Engineer: The design is a nanobody against a bacterial SecC motif-containing protein, with each chain numbered sequentially.

Target: MSACPCHSEKKYASCCEPFHAGQAWPETAEALMRSRYSAYVLRKIDYLLKTRHPRHQETKERENIEKWANAVVFYKLEILNCSQGKVQDKTGKVEFKAHYKLNGEDGLIHERSRFKRYQGHWSYWDGEMLN

Starting nanobody: QVQLVESGGGLVQAGGSLRLSCAASESIDSFFAMGWFRQAPGPEREFVATILLFDGRRYYRNSVKGRFTISRDNAKNTVYLQMNNMKPEDTAVYYCAAPRGLKGVNPEDYDYWGQGTQVTVSS

Backbone model:
């Protein structure tokens, strides 16, 4: 049994796997953010496309992620702050640090992401880079 | 060695629009990210916009969000900055830049730079 890549300290099967398998939808913006991070680690690209708000869809997102798959290794997620994004909210913000290696060198995405509902479900809207 | 060449600068009236282009000498798929910076009179280049080429996430300086859009055309090895509803404070030399990896929004995090293109917004 494997720990969830999102660093929630839960097993994958009890954390992000139900979302990736299509059995449930994240109920909070934080849960969505963690599930999207795990999807990058595990290369669940259909999940990433499904959970990105359609106003911000990117052509060739699958191809680009696949191209970079061997060069970028995400290894740590830190959730620093959550603002709104609860079950009753329509919007939410999550500040996080995602640590990665690119060709052996450390890199960091420090982002405050916005999440909005699309058809009742949390989706990634956009982000502000803080680093 | 990689070369980045900006074009599309010029004079525009306040409220107008301009589109900048950054052509790369290699496939832009060779870069993890590409971005735009600008330098007004003063010592520092300031971040304007970045696109992560690996998944298409886009980041903007708060003062341009909603007015500027970064985009790409992989077939032409080109990144664009569409600037709408321009204001006099947008007047600057605009630079295209690319890092080896994405470390932040500071100019020292970017390894490759174009020569710049002047944008002037008159009132």
């Amino acid at each position: 049994m494997s720990a969830c890549p999102c660093h929630s300290e839960k097993k994958y099967a009890s954390c992000c796997e139900p979302f990736h398998a299509g059995q449930a939808w994240p109920e909070t913006a934080e849960a969505l953010m963690r599930s999207r991070y795990s999807a990058y680690v595990l290369r669940k690209i259909d999940y990433l496309l499904k959970t990105r708000h359609p106003r911000h869809q990117e052509t060739k997102e699958r191809e680009n992620i696949e191209k970079w798959a061997n060069a970028v290794v995400f290894y740590k997620l830190e959730i620093l702050n959550c603002s709104q994004g609860k079950v009753q909210d329509k919007t939410g913000k999550v500040e996080f640090k995602a640590h990665y290696k690119l060709n052996g060198e450390d890199g960091l995405i420090h982002e405050r992401s916005r999440f909005k509902r699309y058809q009742g479900h949390w989706s990634y809207w956009d982000g502000e880079m803080l680093n | 060695q990689v070369q980045l060449v900006e074009s599309g600068g010029g004079l525009v009236q306040a409220g107008g629009s301009l589109r900048l282009s950054c052509a790369a000498s290699e496939s832009i798929d060779s870069f993890f990210a590409m971005g735009w910076f600008r330098q007004a009179p003063g010592p520092e280049r300031e971040f304007v916009a970045t696109i992560l080429l690996f998944d298409g996430r886009r980041y903007y300086r708060n003062s341009v969000k909603g007015r500027f859009t970064i985009s790409r055309d992989n077939a032409k090895n080109t990144v664009y900055l569409q600037m709408n509803n321009m204001k006099p404070e947008d007047t600057a030399v605009y630079y295209c830049a690319a890092p080896r990896g994405l470390k932040g929004v500071n100019p020292e995090d970017y390894d490759y730079w174009g020569q710049g293109t002047q944008v002037t917004v008159s009132s």

How does it sit?

Analyst: All three CDR loops take part. In CDR1, Asp29 forms a salt bridge with the target's Lys67, and Phe32 rests against a hydrophobic patch. CDR2 stretches from the target's helices to its strands, while CDR3 makes backbone hydrogen bonds to target Tyr100 and Asn131. The structures and every effect on binding are computed, not measured.

Engineer: The first step changes aspartate 29 to glutamate in CDR1, plus aspartate 55 to lysine, glycine 56 to leucine and arginine 58 to glycine in CDR2. What happens?

Analyst: The set is predicted to be severely damaging, with no reliable pose. In the parent, Asp55 hydrogen-bonds to target Tyr40, the backbones of Asp55 and Gly56 bond to target Arg52, and Arg58 pairs with target Glu58. Reversing one charge and deleting another could disrupt this network, though no mutation is isolated.

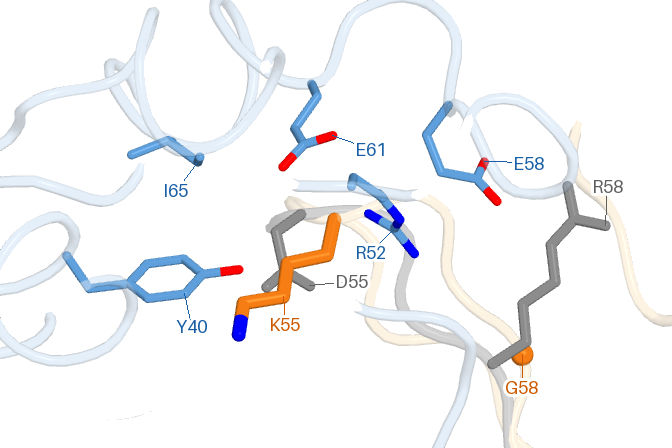
Aspartate 55 to lysine and arginine 58 to glycine, overlaid on the parent's pose near target Tyr40, Arg52 and Glu58, with old side chains gray, new ones orange and target residues blue. Here and below, any dashes link polar atoms that lie close in one sampled model; only those that persist from model to model count as bonds in the text.

Engineer: What about aspartate 29 to glutamate and phenylalanine 31 to glycine in CDR1, with leucine 53 to valine and phenylalanine 54 to lysine in CDR2?

Analyst: That scores far below the parent, and its placement is uncertain. Phe31 and Leu53 only graze the target, but Phe54 nestles among target Tyr40, Ile65, Trp68 and Phe74. Burying a charge in that oily pocket is the likeliest problem of the four.

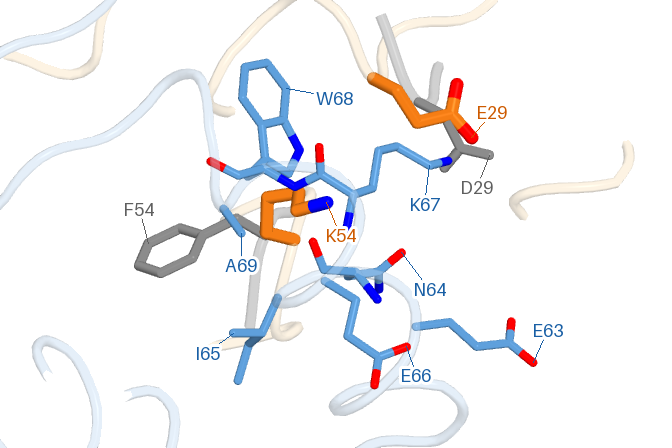
Phenylalanine 54 to lysine and aspartate 29 to glutamate, overlaid on the parent's pose near target Ile65, Lys67 and Trp68.

Engineer: And aspartate 55 to valine alone?

Analyst: It is expected to reduce affinity sharply, leaving no dependable pose. Asp55 lies against target Tyr40 and Ile65. Valine could supply packing but cannot hydrogen-bond to the tyrosine's hydroxyl, and its branching may strain the loop.

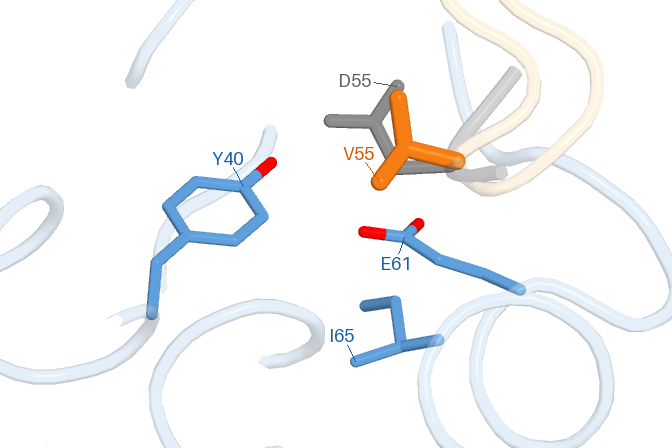
Aspartate 55 to valine, overlaid on the parent's pose beside target Tyr40 and Ile65.

Engineer: How does tyrosine 59 to arginine, in CDR2, fare?

Analyst: It makes a much poorer predicted binder, without a settled pose. Tyr59 hydrogen-bonds to target Glu111 and lies across Gly127, Glu128 and Met129. Arginine might seem suited to those glutamates, so I infer that the ring's flat shape matters more than charge.

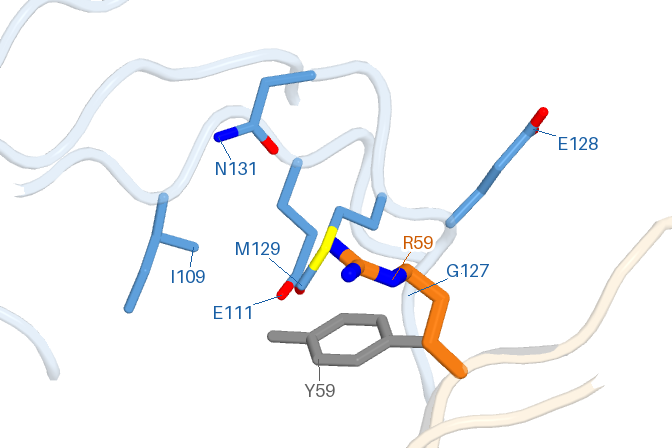
Tyrosine 59 to arginine, overlaid on the parent's pose near target Glu111, Glu128 and Met129.

Engineer: Back in CDR1, what does phenylalanine 31 to leucine do?

Analyst: It is predicted to be tolerated, scoring about level with the parent, which stays. Either side chain just brushes target Trp68, so the ring seems dispensable. Elsewhere, binder Leu52 gains packing on target Ile109, while Lys103 and Val105 lose their backbone bonds to target Asn131.

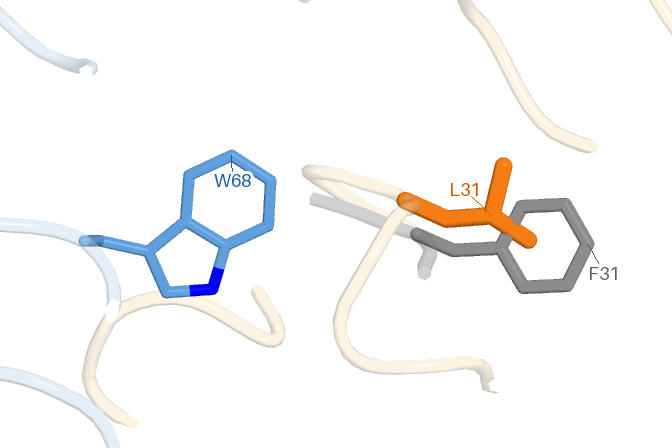
Phenylalanine 31 to leucine beside target Trp68.

Engineer: Suppose CDR1 takes serine 30 to glycine, and CDR2 takes leucine 53 to isoleucine, phenylalanine 54 to tyrosine and arginine 57 to serine?

Analyst: Together they are predicted to diminish binding greatly, and no trustworthy pose emerges. Ser30 and Leu53 are peripheral, but Arg57 forms a salt bridge with target Glu111 and leans on Tyr124. Serine can replace neither contact, and tyrosine adds a hydroxyl that Phe54's pocket may not accommodate. Either could contribute.

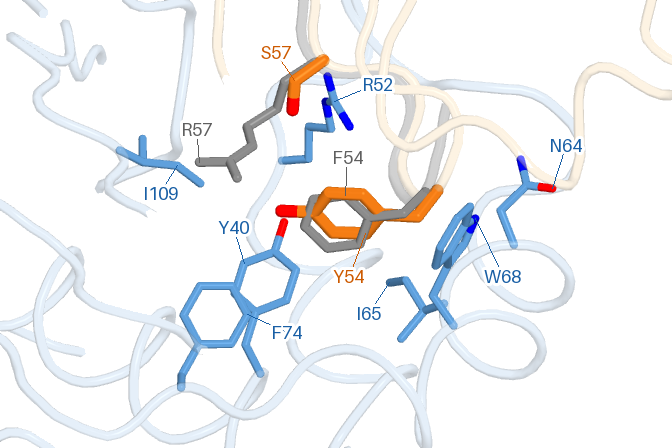
Phenylalanine 54 to tyrosine and arginine 57 to serine, overlaid on the parent's pose near target Tyr40, Trp68 and Phe74.

Engineer: Then phenylalanine 31 to isoleucine, glycine 56 to lysine, arginine 58 to histidine and, in CDR3, leucine 102 to phenylalanine?

Analyst: This variant scores far lower, and its pose is doubtful. Lysine would put a positive charge near target Arg52, and histidine is a short, mostly neutral partner for target Glu58. Binder Leu102 normally rests on target Met129, where a ring might crowd it. These effects can't be separated.

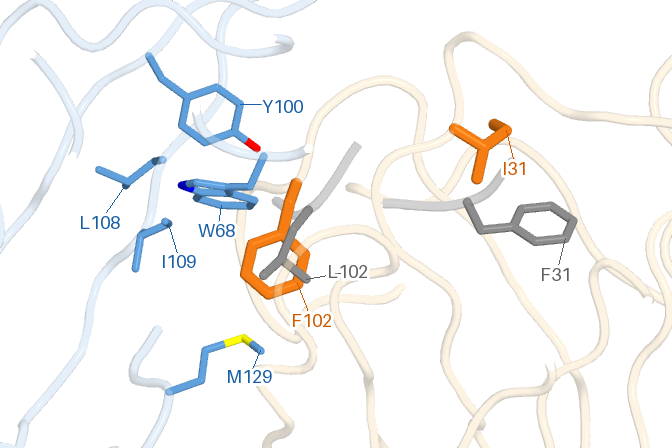
Leucine 102 to phenylalanine and phenylalanine 31 to isoleucine near target Trp68, Tyr100 and Met129.

Engineer: What follows from aspartate 29 to asparagine, leucine 53 to tryptophan, arginine 57 to serine and CDR3's lysine 103 to arginine?

Analyst: A steep fall in predicted affinity, with no convincing pose. The charges that pair with target Lys67 and Glu111 both disappear, and tryptophan adds bulk near target Asn64. Lys103 bonds to target Asn131 through its backbone, which arginine could in principle preserve.

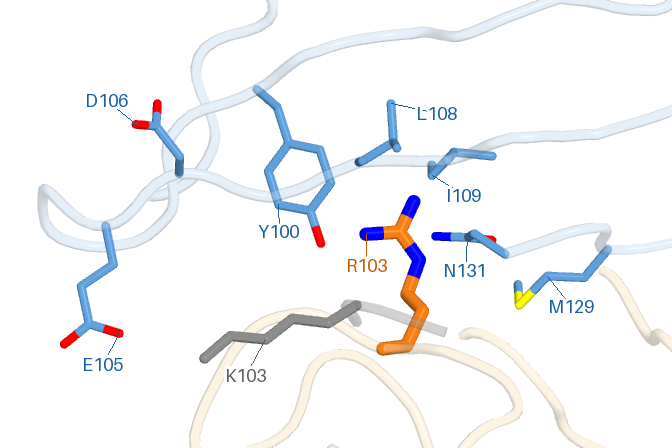
Lysine 103 to arginine, overlaid on the parent's pose near target Met129 and Asn131.

Engineer: How about serine 30 to threonine, glycine 56 to lysine, arginine 57 to serine and tyrosine 59 to asparagine?

Analyst: The combination is predicted to be highly damaging, and it cannot be placed with confidence. Ser30 hardly reaches target Trp68, but Arg57 and Tyr59 both hold target Glu111. Shortening them together probably leaves that strand poorly covered, and lysine near target Arg52 may add repulsion.

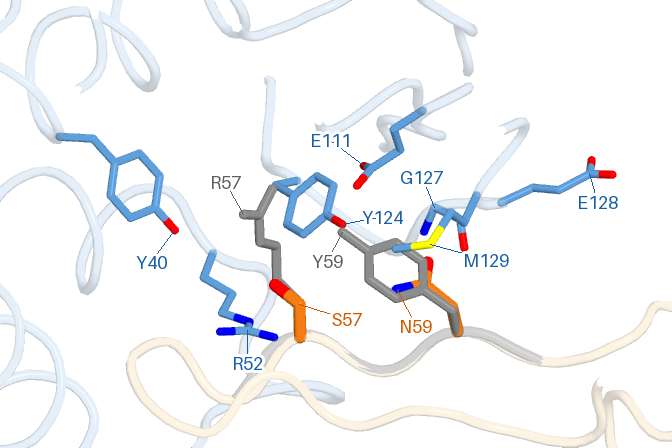
Tyrosine 59 to asparagine and arginine 57 to serine, overlaid on the parent's pose near target Glu111 and Tyr124.

Engineer: What does glycine 101 to isoleucine do in CDR3?

Analyst: It is predicted to boost binding greatly, and this design becomes the parent. Glycine only skims the target's Tyr100 and Leu102. Isoleucine packs against both and reaches target Glu105, Asp106 and Gly107. It appears to fill an empty hydrophobic space, and may also stiffen the loop.

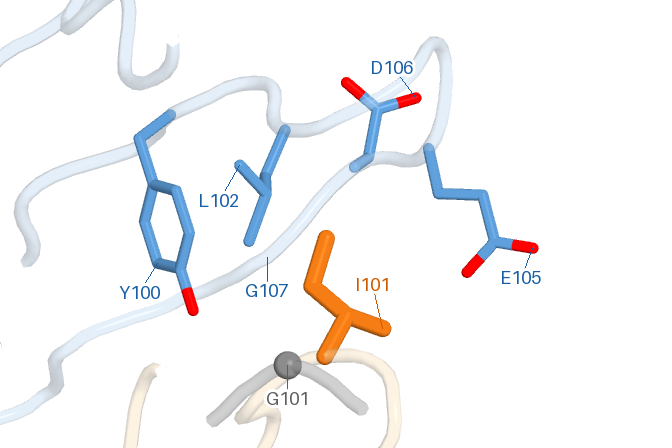
Glycine 101 to isoleucine against target Tyr100, Leu102, Glu105, Asp106 and Gly107.

Engineer: And from there, isoleucine 101 to leucine?

Analyst: Leucine is a poorer predicted binder, so isoleucine stays. It keeps the target's Tyr100, Leu102 and Glu105 but loses Asp106 and Gly107. The two are the same size, which points to shape: branching next to the backbone may suit this spot better.

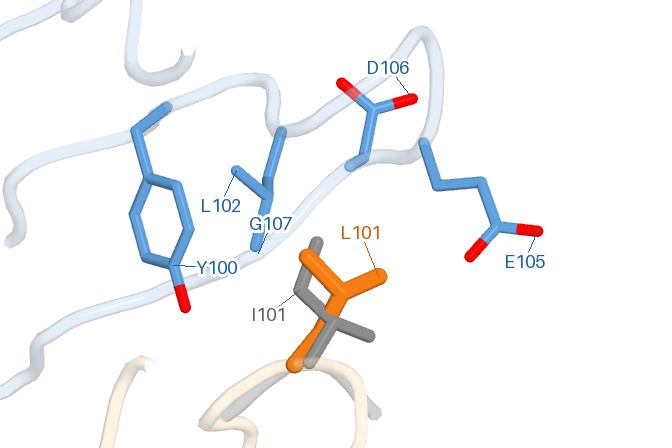
Isoleucine 101 to leucine beside target Tyr100, Leu102, Glu105, Asp106 and Gly107.

Engineer: Take phenylalanine 32 to isoleucine and aspartate 55 to asparagine, with leucine 102 to glycine and glycine 104 to aspartate in CDR3. The result?

Analyst: They are expected to reduce affinity heavily, with no credible pose. Phe32 covers the target's Trp68, Val72, Tyr100 and Leu102, a broad patch for isoleucine to fill. Glycine may loosen binder Leu102's backbone bonds to target Tyr100 and Leu108. Position 55 also loses its charge and 104 gains one, so the cause is unresolved.

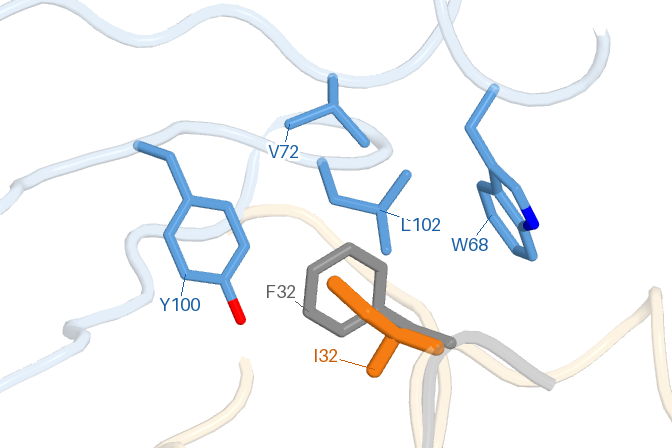
Phenylalanine 32 to isoleucine, overlaid on the parent's pose against target Trp68, Val72, Tyr100 and Leu102.

Engineer: And phenylalanine 31 to tryptophan, phenylalanine 54 to methionine, arginine 57 to threonine and lysine 103 to threonine?

Analyst: That scores well below the parent, a large drop with an unreliable pose. Methionine is hydrophobic but lacks Phe54's ring for the aromatic pocket, and threonine cannot reproduce Arg57's salt bridge to target Glu111. Both are plausible causes, neither isolated.

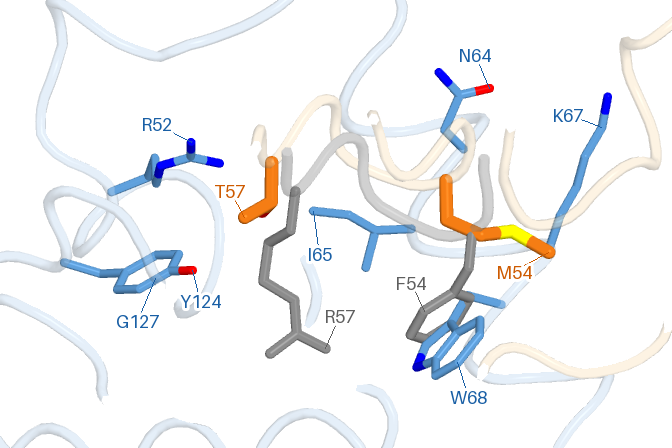
Phenylalanine 54 to methionine and arginine 57 to threonine near target Ile65, Trp68 and Tyr124.

Engineer: What about arginine 100 to alanine, in CDR3?

Analyst: Predicted binding is essentially unchanged, and the parent is kept. Arg100 makes only glancing contact with the target's Leu102 and Glu105, and alanine makes none that persists. Being near a glutamate apparently doesn't make this arginine useful.

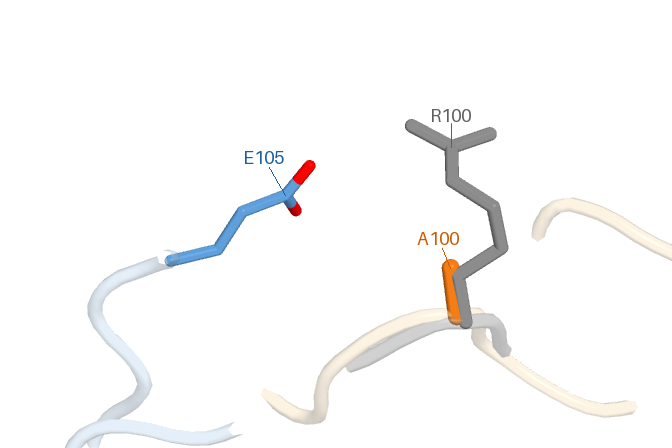
Arginine 100 to alanine near target Glu105.

Engineer: Within CDR3, what comes of proline 99 to alanine, isoleucine 101 to valine, glycine 104 to serine and asparagine 106 to arginine?

Analyst: The set is predicted to be advantageous, and all four carry forward. Val101 keeps the branch near the backbone and packs against the target's Tyr100, Leu102 and Glu105. Ser104 now rests on target Asn131, which Arg106 grazes, while position 99 stays out of contact.

Elsewhere, binder Leu52 meets target Ile109, and Arg57 gains a hydrogen bond to target Tyr124 but approaches the like-charged Arg36. Phe54 loses packing on target Ile65, as does binder Leu102 on target Met129. No single mutation earns the credit. Valine, like leucine, misses target Asp106 and Gly107, so those contacts seem not to be essential.

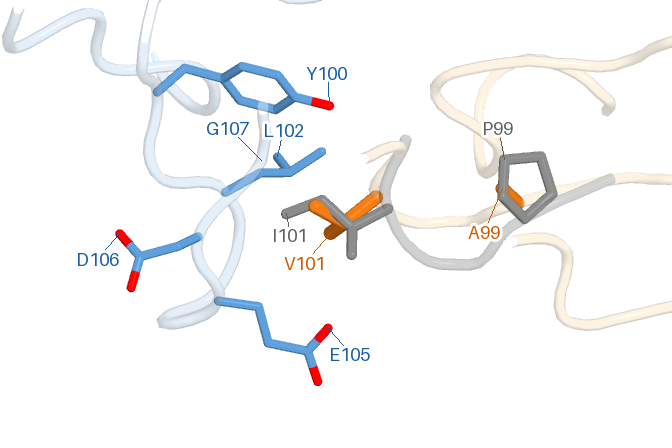
Isoleucine 101 to valine and proline 99 to alanine near target Tyr100, Leu102 and Glu105.

Engineer: On that parent, what about aspartate 55 to alanine, glycine 56 to valine, arginine 58 to glycine and serine 104 to arginine?

Analyst: They are predicted to diminish binding markedly, so the parent stands. CDR2 appears to slide: Ala55 trades target Tyr40, Ile65 and Arg52 for Trp68, Val56 meets target Asn64, and Phe54 leaves Tyr40 for target Lys67 and Ala71. The salt bridge to target Glu58 from position 58 is gone, and Arg104 only brushes target Asn131. This suggests that CDR2's polar contacts help position the loop.

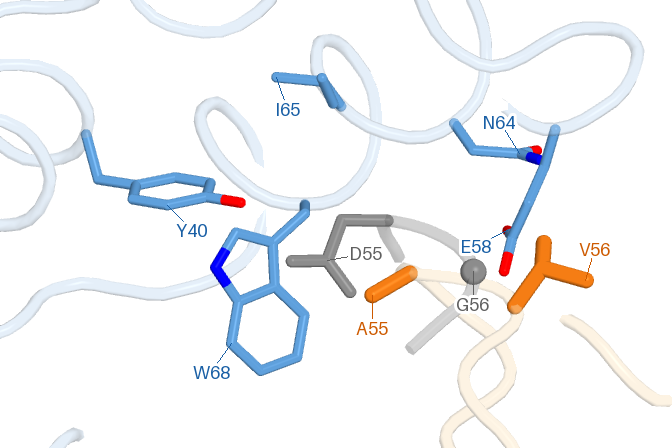
Aspartate 55 to alanine and glycine 56 to valine near target Tyr40, Asn64 and Trp68.

Engineer: Which design is best overall?

Analyst: The one carrying proline 99 to alanine, glycine 101 to valine, glycine 104 to serine and asparagine 106 to arginine. It is a far better predicted binder than the start, with a confidently modelled interface.

Final nanobody: QVQLVESGGGLVQAGGSLRLSCAASESIDSFFAMGWFRQAPGPEREFVATILLFDGRRYYRNSVKGRFTISRDNAKNTVYLQMNNMKPEDTAVYYCAAARVLKSVRPEDYDYWGQGTQVTVSS

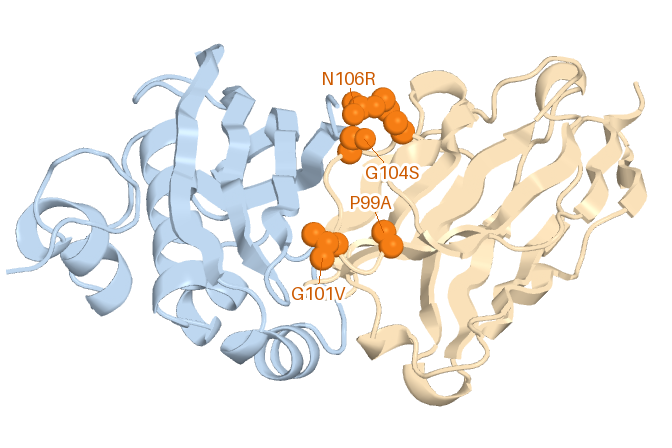
The whole final complex, with the target pale blue, the binder pale orange and side chains that differ from the start as orange spheres.

Engineer: So what does this target want from a binder?

Analyst: The predictions favor a hydrophobic side chain branched near the backbone at binder position 101, against the target's Tyr100 and Leu102. Single mutations also support keeping Asp55 for target Tyr40, and Tyr59 for target Glu111 and the strand beside it.

With evidence only from contacts and grouped mutations, they favor phenylalanines at 32 and 54 around target Trp68, a small residue at 56, and Asp29, Arg57 and Arg58 opposite target Lys67, Glu111 and Glu58. CDR3 should keep its backbone bonds to target Tyr100, Leu108 and Asn131. Binder positions 31 and 100 look more forgiving. The things to avoid are leaving 101 as glycine, stripping CDR2's polar partners, and replacing well-seated rings with charged side chains.